User: The target is the [ribosomal protein bS18]-alanine N-acetyltransferase from Oscillospiraceae, possibly just one domain of it, and the binder is a 93-residue minibinder.
Target sequence: MNIRPMLESDVEAVFLLEQECFPDPWSRKSIRDTLQEECSCMLVAEDNGVLCGYLNSTYLFEELNLNRIAVSPNFRRRQAGVSLLRALFAFCGEHGLTRLMLEVRESNLPARRLYESLGFVTLGERKNFYQNPPETGVIMEKILEESL
Starting binder: MRRLKEYSPEEFKEKVARYFALRAKNLGGNLSKELIVKYMKALGVEDPEEVAEKLMEYYEEVLRGEIPDPDEVAAAVYRRVKAILEEAIARRR

Backbone model:
């Protein structure tokens, strides 16, 4: 499994992955616009040349927000998810990003446990944050020490 | 990555407005008032807490779903946040 920066040529495959993983997928335009932002970190996971996961994040100053993380159902989701997130942590260290934020469905216990095992803590909740179905979003934070 | 003190006021204003727009487009991504106050202090506005509160109130209005199209939400948020910041900078002088 290989983790690498997303390229413009990946937009279509990432869009298909969004459709596979979410009832409310990001559009091609939103994906491409975010990729083109100066302050974004877009990573893809490949297995034998096949794109099997991606993450989508943006940052301002010292804070990074993980907007999306998706892994194809046909792949080892935990391993790909961990690999993507560890690459994001390395990116944060290299770029002086010391605060990572995310939101996750209250009911998504596997994802919440994964994030907790990687050092995220719950900061709070926002009712009706998610739709289809409506659900509370849990806000989580990971603080990174500046590495030099 | 450039540190806060390395941005010109115009660059800082543009990045903050763009950031709000992107967060709103993500179906109401969370924002911390404390962090927004930090940004307003770095921008040098006269009353950082007041400006941060105005921005947060506007953002919460957006989250209540007044504009359904994510691209339209982003454009509206960008313009309004930029206007608020421009007004706040002008009062400083």
């Amino acid at each position: 499994m290989n983790i690498r920066p997303m390229l413009e040529s990946d937009v279509e495959a990432v869009f298909l992955l969004e459709q596979e993983c979410f009832p409310d997928p990001w559009s091609r335009k939103s994906i491409r616009d975010t990729l083109q932002e100066e302050c974004s970190c877009m990573l893809v996971a490949e297995d034998n040349g096949v794109l099997c996961g991606y993450l989508n994040s943006t940052y301002l100053f010292e804070e990074l927000n993980l907007n999306r993380i998706a892994v194809s159902p046909n792949f080892r989701r935990r391993q790909a998810g961990v690999s993507l997130l560890r690459a994001l942590f390395a990116f944060c260290g290299e770029h002086g990003l010391t605060r990572l934020m995310l939101e996750v469905r209250e009911s998504n216990l596997p994802a919440r446990r994964l994030y907790e095992s990687l050092g995220f803590v719950t900061l709070g909740e926002r009712k009706n944050f998610y739709q289809n179905p409506p659900e509370t979003g849990v806000i989580m934070e990971k603080i990174l020490e500046e590495s030099l | 990555m450039r540190r806060l003190k390395e941005y010109s006021p115009e660059e800082f204003k543009e990045k903050v407005a763009r950031y709000f727009a992107l967060r709103a487009k993500n179906l109401g991504g969370n924002l911390s008032k404390e962090l927004i106050v930090k940004y307003m202090k770095a921008l040098g506005v006269e009353d950082p807490e007041e400006v941060a509160e105005k921005l947060m109130e506007y953002y919460e209005e957006v989250l209540r779903g007044e504009i359904p199209d994510p691209d339209e939400v982003a454009a509206a948020v960008y313009r309004r946040v930029k206007a608020i910041l421009e007004e706040a900078i002008a009062r400083r002088r």
Where do they meet?

Advisor: The site spans a target helix bearing Lys29, Asp33 and Thr34, the nearby Trp26 and Glu37, and strands running from Thr58 to Asn67 with a turn at Phe61 and Glu62. The binder faces it mainly with its first two helices. All structures and outcomes here are computed, and none is confirmed by experiment.

User: Each binder variant is compared with the parent sequence, the best so far. Characterise the effect of F12Y+D71I on binding.

Advisor: Very unfavourable: predicted binding suffers badly. In the parent, binder Phe12 rests against target Phe61, and Asp71, in the binder's fourth helix, grazes target Lys29. The variant has no reliable pose, and this pair alone cannot separate the added hydroxyl from the lost charge.

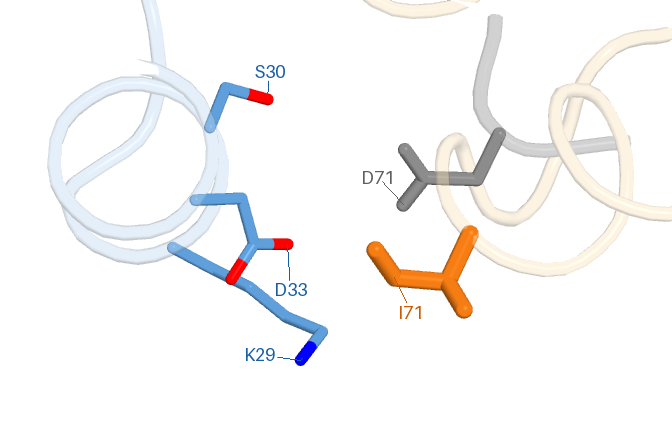
D71I beside target Lys29, Ser30 and Asp33, with the old side chain gray, the new one orange and target residues blue. Dashes in these pictures mark polar contacts in a single prediction; a bond that most other predictions lack is treated as absent in the text.

User: How's binding affected by R18E+D71K?

Advisor: Very negatively, in the prediction. Arg18, in the binder's first helix, forms a salt bridge with target Glu37. Both mutations reverse a charge, so repulsion from target Glu37 and Lys29 is plausible, but no dependable pose emerges to check it against.

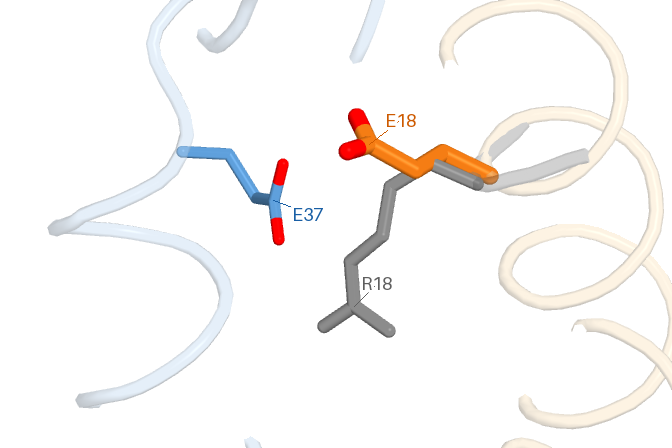
R18E near target Glu37, with the variant laid onto the parent's pose.

User: How does S32H stack up against the parent sequence?

Advisor: Roughly level, as modelled. The binder's loop residue Ser32 only brushes target Arg99, whereas histidine lies against target Met101, Glu103 and Ile139. Binder Tyr19 meanwhile loses its hydrogen bond to target Asn65, so gains and losses may cancel. Ser32 stays.

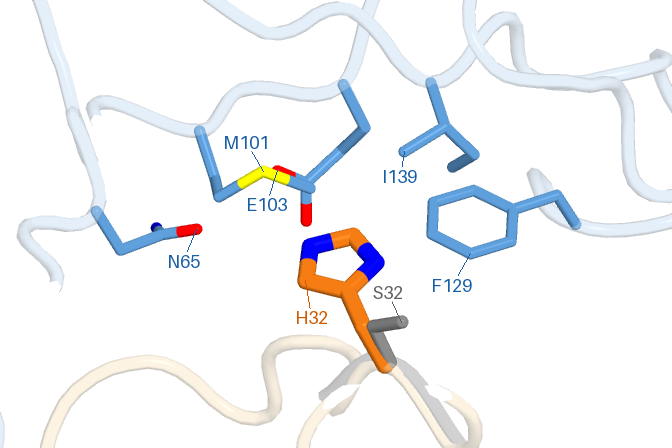
S32H among target Asn65, Met101, Glu103, Phe129 and Ile139, with the parent laid onto the new pose.

User: Characterise the effect of Y39Q.

Advisor: Neutral: predicted binding is essentially unaltered. Tyr39, in the binder's second helix, touches target Leu60 and Phe61 and hydrogen-bonds to the Leu60 backbone. Glutamine keeps only the Phe61 contact, suggesting that the bond is dispensable here. The parent is retained.

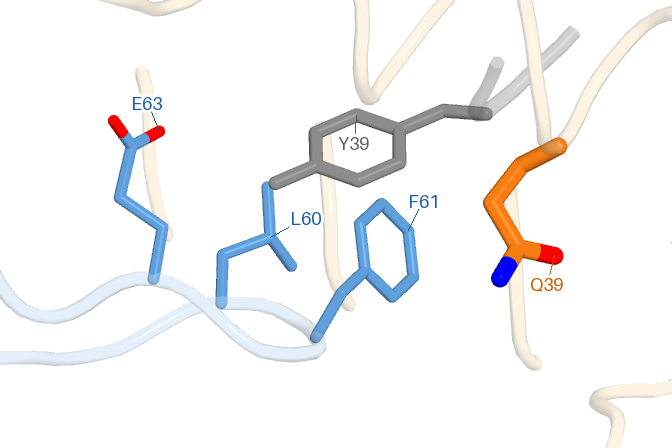
Y39Q beside target Leu60, Phe61 and Glu63.

User: How's binding affected by F12Y+K15N?

Advisor: Negatively, by the computation. Binder Phe12 meets target Phe61, and binder Lys15 pairs with target Glu38. Asparagine cannot supply that charge, and tyrosine brings a polar group to an aromatic contact. Either could matter, but the variant's placement is too uncertain to say.

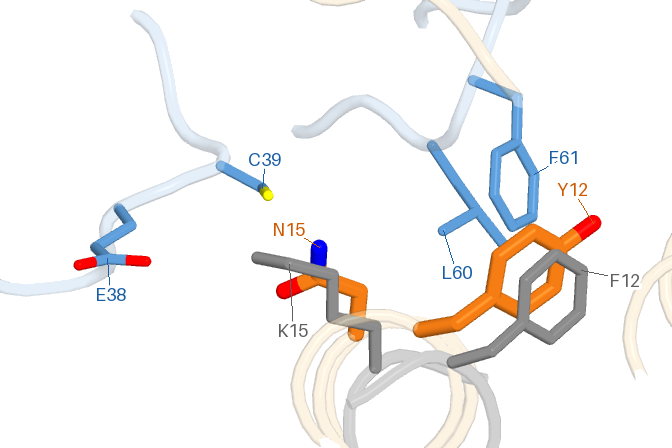
K15N and F12Y near target Glu38, Cys39, Leu60 and Phe61.

User: How does L22K+N30A compare with the parent?

Advisor: It is predicted to fall behind. Binder Leu22 leans on target Glu37; lysine makes a salt bridge there and reaches target Thr34 and Thr58. Alanine at binder position 30 keeps the backbone hydrogen bond to target Glu103 and the contact with Ile139, but stops packing against Glu103. The binder's hydrogen bonds from Tyr19 to target Asn65 and from Arg23 to target Asn67 also go, perhaps outweighing the new ion pair.

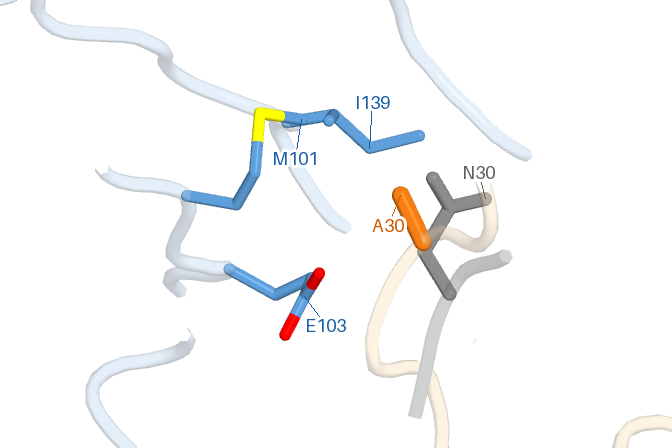
N30A beside target Met101, Glu103 and Ile139.

User: Characterise the effect of Y19E+D71S.

Advisor: Strongly unfavourable: modelled binding drops sharply, with no trustworthy pose. Binder Tyr19 lies on target Tyr59 and Leu60 and hydrogen-bonds to Asn65. Glutamate would replace that ring with a charge near an already acidic surface, but binder Asp71 is lost too, so the cause is unresolved.

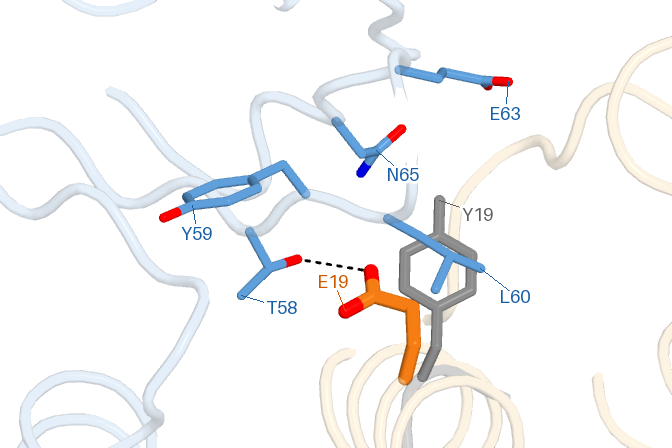
Y19E near target Thr58, Tyr59, Leu60, Glu63 and Asn65.

User: How's binding affected by D71M?

Advisor: Very negatively, according to the model, which cannot settle on a pose. This isolates binder Asp71, whose faint contact with target Lys29 hardly explains so large a loss. Its negative charge may help orient the binder, which would fit the poor results of the variants carrying isoleucine, lysine or serine there.

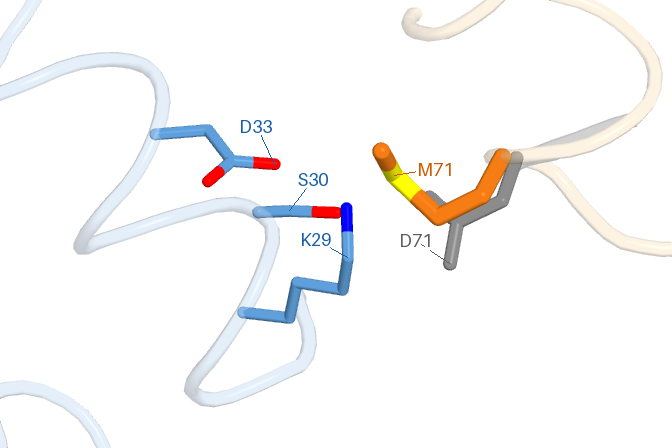
D71M near target Lys29, Ser30 and Asp33, with the variant laid onto the parent's pose.

User: How does N26L stack up?

Advisor: Ahead, in predicted binding. Asn26, in the binder's first helix, touches target Trp26 and hydrogen-bonds to target Asn67. Leucine gives up Asn67 but stays on the tryptophan, whose ring probably prefers a hydrocarbon neighbour. Binder Leu35 also gains target Leu60 and Phe61, while the binder's N-terminus loses contact with Phe61. This becomes the parent sequence.

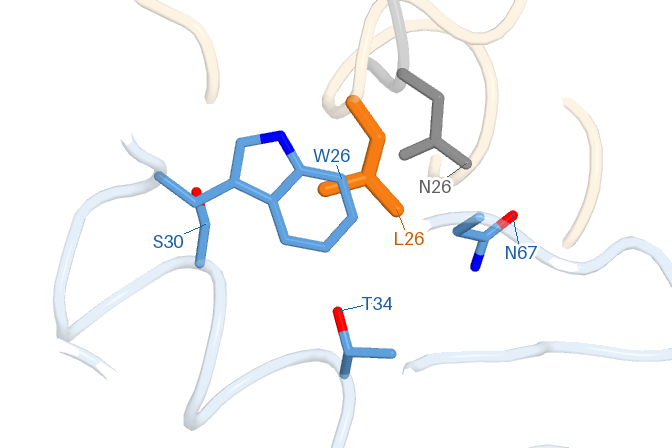
N26L among target Trp26, Ser30, Thr34 and Asn67.

User: Characterise the effect of R23M+G28L.

Advisor: Favourable: binding is predicted to improve. Binder Arg23 has a salt bridge to target Glu103 and a hydrogen bond to Asn67, whereas methionine merely skims target Thr58. In the binder's loop, Gly28 has no stable contact, but leucine reaches target Asn67. Added packing, or no longer having to bury a charge, could explain the gain. Neither mutation can be credited alone, and both are carried forward.

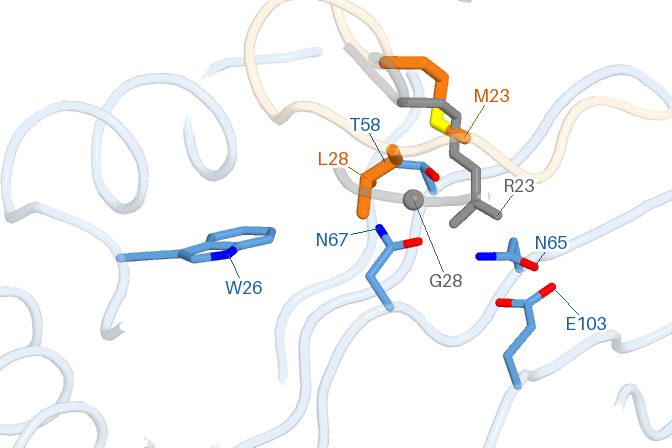
R23M and G28L near target Trp26, Thr58, Asn65, Asn67 and Glu103.

User: How's binding affected by L26N+Y39Q?

Advisor: Negatively, as computed. The restored binder Asn26 still touches target Trp26 and adds a hydrogen bond to target Ser30. Binder Tyr39 now hydrogen-bonds to target Glu62, and glutamine loses that while keeping Phe61. Since Y39Q was neutral earlier and N26L helped, losing leucine is the likelier cause, though the parent has changed since then.

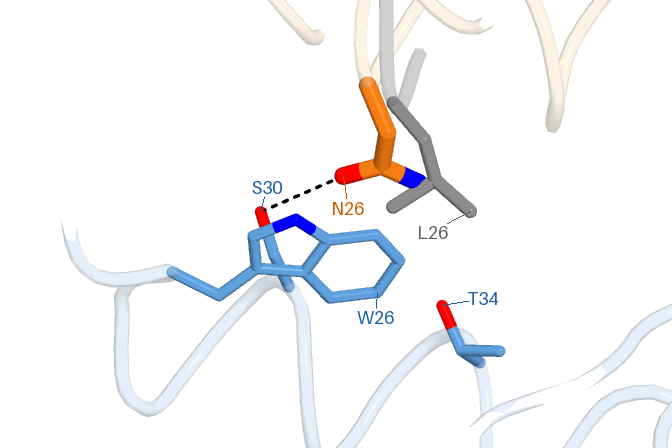
L26N beside target Trp26, Ser30 and Thr34.

User: How does R3Y fare against the parent?

Advisor: Roughly level in the prediction. Near the binder's N-terminus, neither arginine nor tyrosine holds a lasting contact with the target, which probably explains the indifference. Arg3 remains.

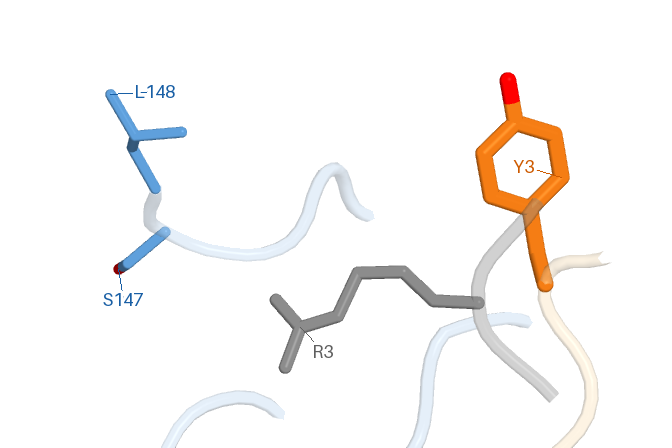
R3Y with target Ser147 and Leu148.

User: Characterise the effect of L31I+Y39H.

Advisor: Favourable: modelled binding improves. Binder loop position 31 has no persistent target contact as leucine or isoleucine. His39, like the binder's tyrosine before it, touches target Phe61 and hydrogen-bonds to Glu62, with a smaller ring. Binder Lys25 gains packing against target Asp33 and binder Leu26 against target Ser30, while binder Leu28 leaves target Asn67. The binder may sit differently, but the contacts don't show which mutation helps. Both join the parent sequence.

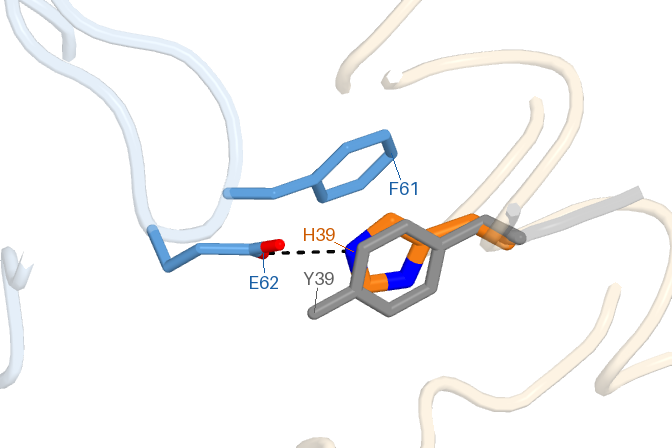
Y39H beside target Phe61 and Glu62.

User: How's binding affected by R18Q?

Advisor: It isn't, really, as far as the prediction goes. Binder Arg18's salt bridge with target Glu37 gives way to a glancing contact with target Glu38. That ion pair therefore seems to contribute little, although Arg18 is kept.

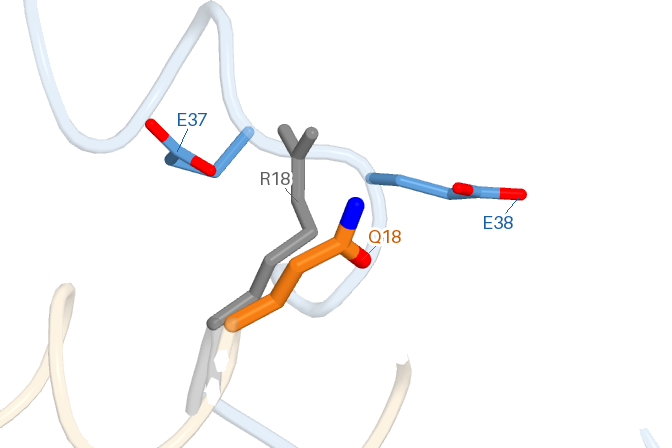
R18Q near target Glu37 and Glu38.

User: How does S32R+H39I stack up?

Advisor: Behind the parent, as modelled. Binder Ser32 scarcely meets target Glu63; arginine forms a salt bridge with it and touches target Met101, but approaches the positive target Arg99. Isoleucine at binder position 39 contacts target Leu60 and Phe61 but cannot make histidine's hydrogen bond to Glu62. Binder Val16 and Leu35 also leave Phe61. Repulsion or a poorer fit around the turn could be responsible.

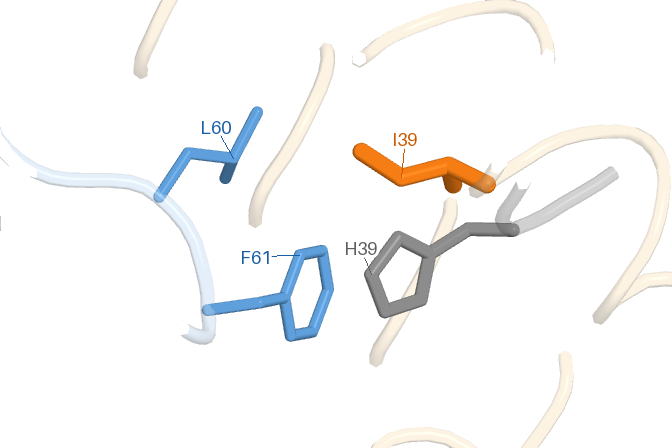
H39I beside target Leu60 and Phe61, with the parent laid onto the new pose.

User: Characterise the effect of Y19F+K38R.

Advisor: Neutral: expected binding is about the same. Binder Phe19 keeps tyrosine's packing on target Thr58, Tyr59 and Leu60 without the hydrogen bond to Asn65, suggesting the ring matters more than the hydroxyl. Binder Arg38 preserves lysine's salt bridge to target Glu62 and adds one to Glu63, which might mask a loss. Neither is adopted.

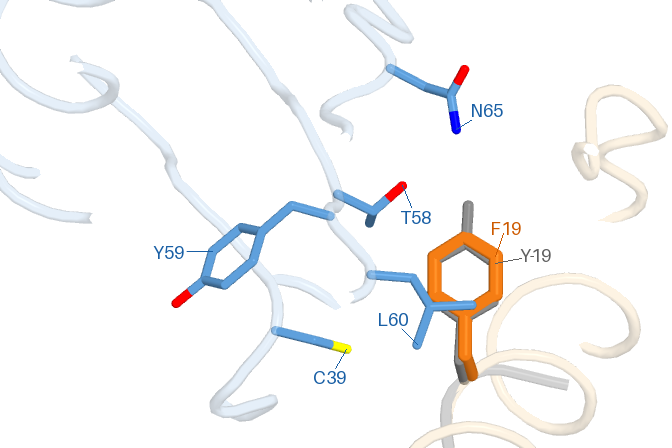
Y19F among target Cys39, Thr58, Tyr59, Leu60 and Asn65.

User: How's binding affected by Y7M+L35M?

Advisor: Negatively, in the model. Binder Met7 touches target Phe61 as tyrosine does. Binder Leu35 lies along target Leu60 through Glu63, and methionine keeps all of that except Glu62. The contacts change too little to explain much, though flexible methionines may fit the turn less snugly than a ring and a branched chain.

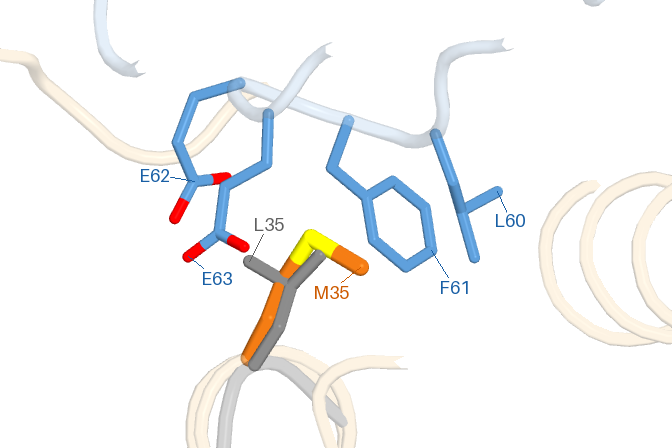
L35M against target Leu60, Phe61, Glu62 and Glu63.

User: How does L22H compare with the parent sequence?

Advisor: Roughly level, by prediction. Histidine keeps binder Leu22's contact with target Glu37 and adds packing and a hydrogen bond to target Thr34. That bond may only repay the cost of shedding water. Leu22 stays.

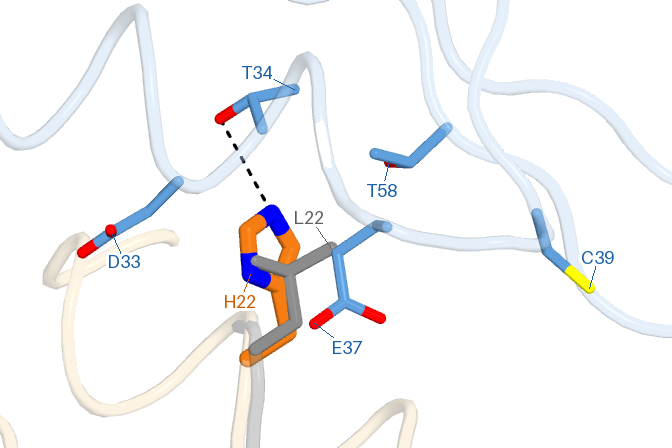
L22H near target Asp33, Thr34, Glu37, Cys39 and Thr58.

User: Which design comes out best overall?

Advisor: The one carrying R23M+N26L+G28L+L31I+Y39H. Its modelled interface is confident, and its predicted binding is far better than the starting binder's.
Final sequence: MRRLKEYSPEEFKEKVARYFALMAKLLLGNISKELIVKHMKALGVEDPEEVAEKLMEYYEEVLRGEIPDPDEVAAAVYRRVKAILEEAIARRR

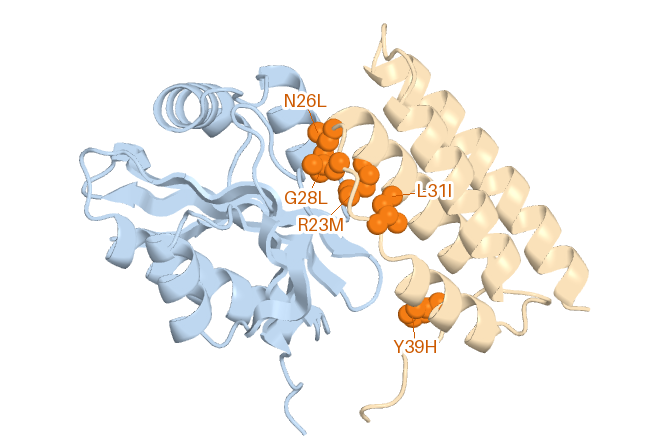
The final complex, with the target pale blue, the binder pale orange and side chains that differ from the start as orange spheres.

User: What does this target want from a binder?

Advisor: The predictions favor nonpolar and aromatic packing around target Phe61, supplied by binder Tyr7, Phe12, Val16, Leu35, His39 and the stem of Lys15. They also favor an aromatic ring at binder position 19, across target Thr58 to Leu60, and leucine over asparagine at binder position 26, against target Trp26. Binder Met23 with Leu28, and Ile31 with His39, are supported only as pairs.

Among polar contacts, they favor keeping binder Asp71, which forms a salt bridge with target Lys29 in the final model despite the nearby target Asp33. Binder Lys25 pairs with that aspartate, while target Glu62 takes a positive side chain at binder position 38 and a hydrogen bond from position 39. Binder positions 3, 18 and 22 tolerate the single mutations tried.

The clearest thing to avoid is replacing binder Asp71. The combinations F12Y+K15N and Y7M+L35M, which alter the group around target Phe61, are also disfavored. So are L22K+N30A and S32R+H39I, which add salt bridges yet lower predicted binding, so an extra ion pair is not reason enough to disturb existing packing.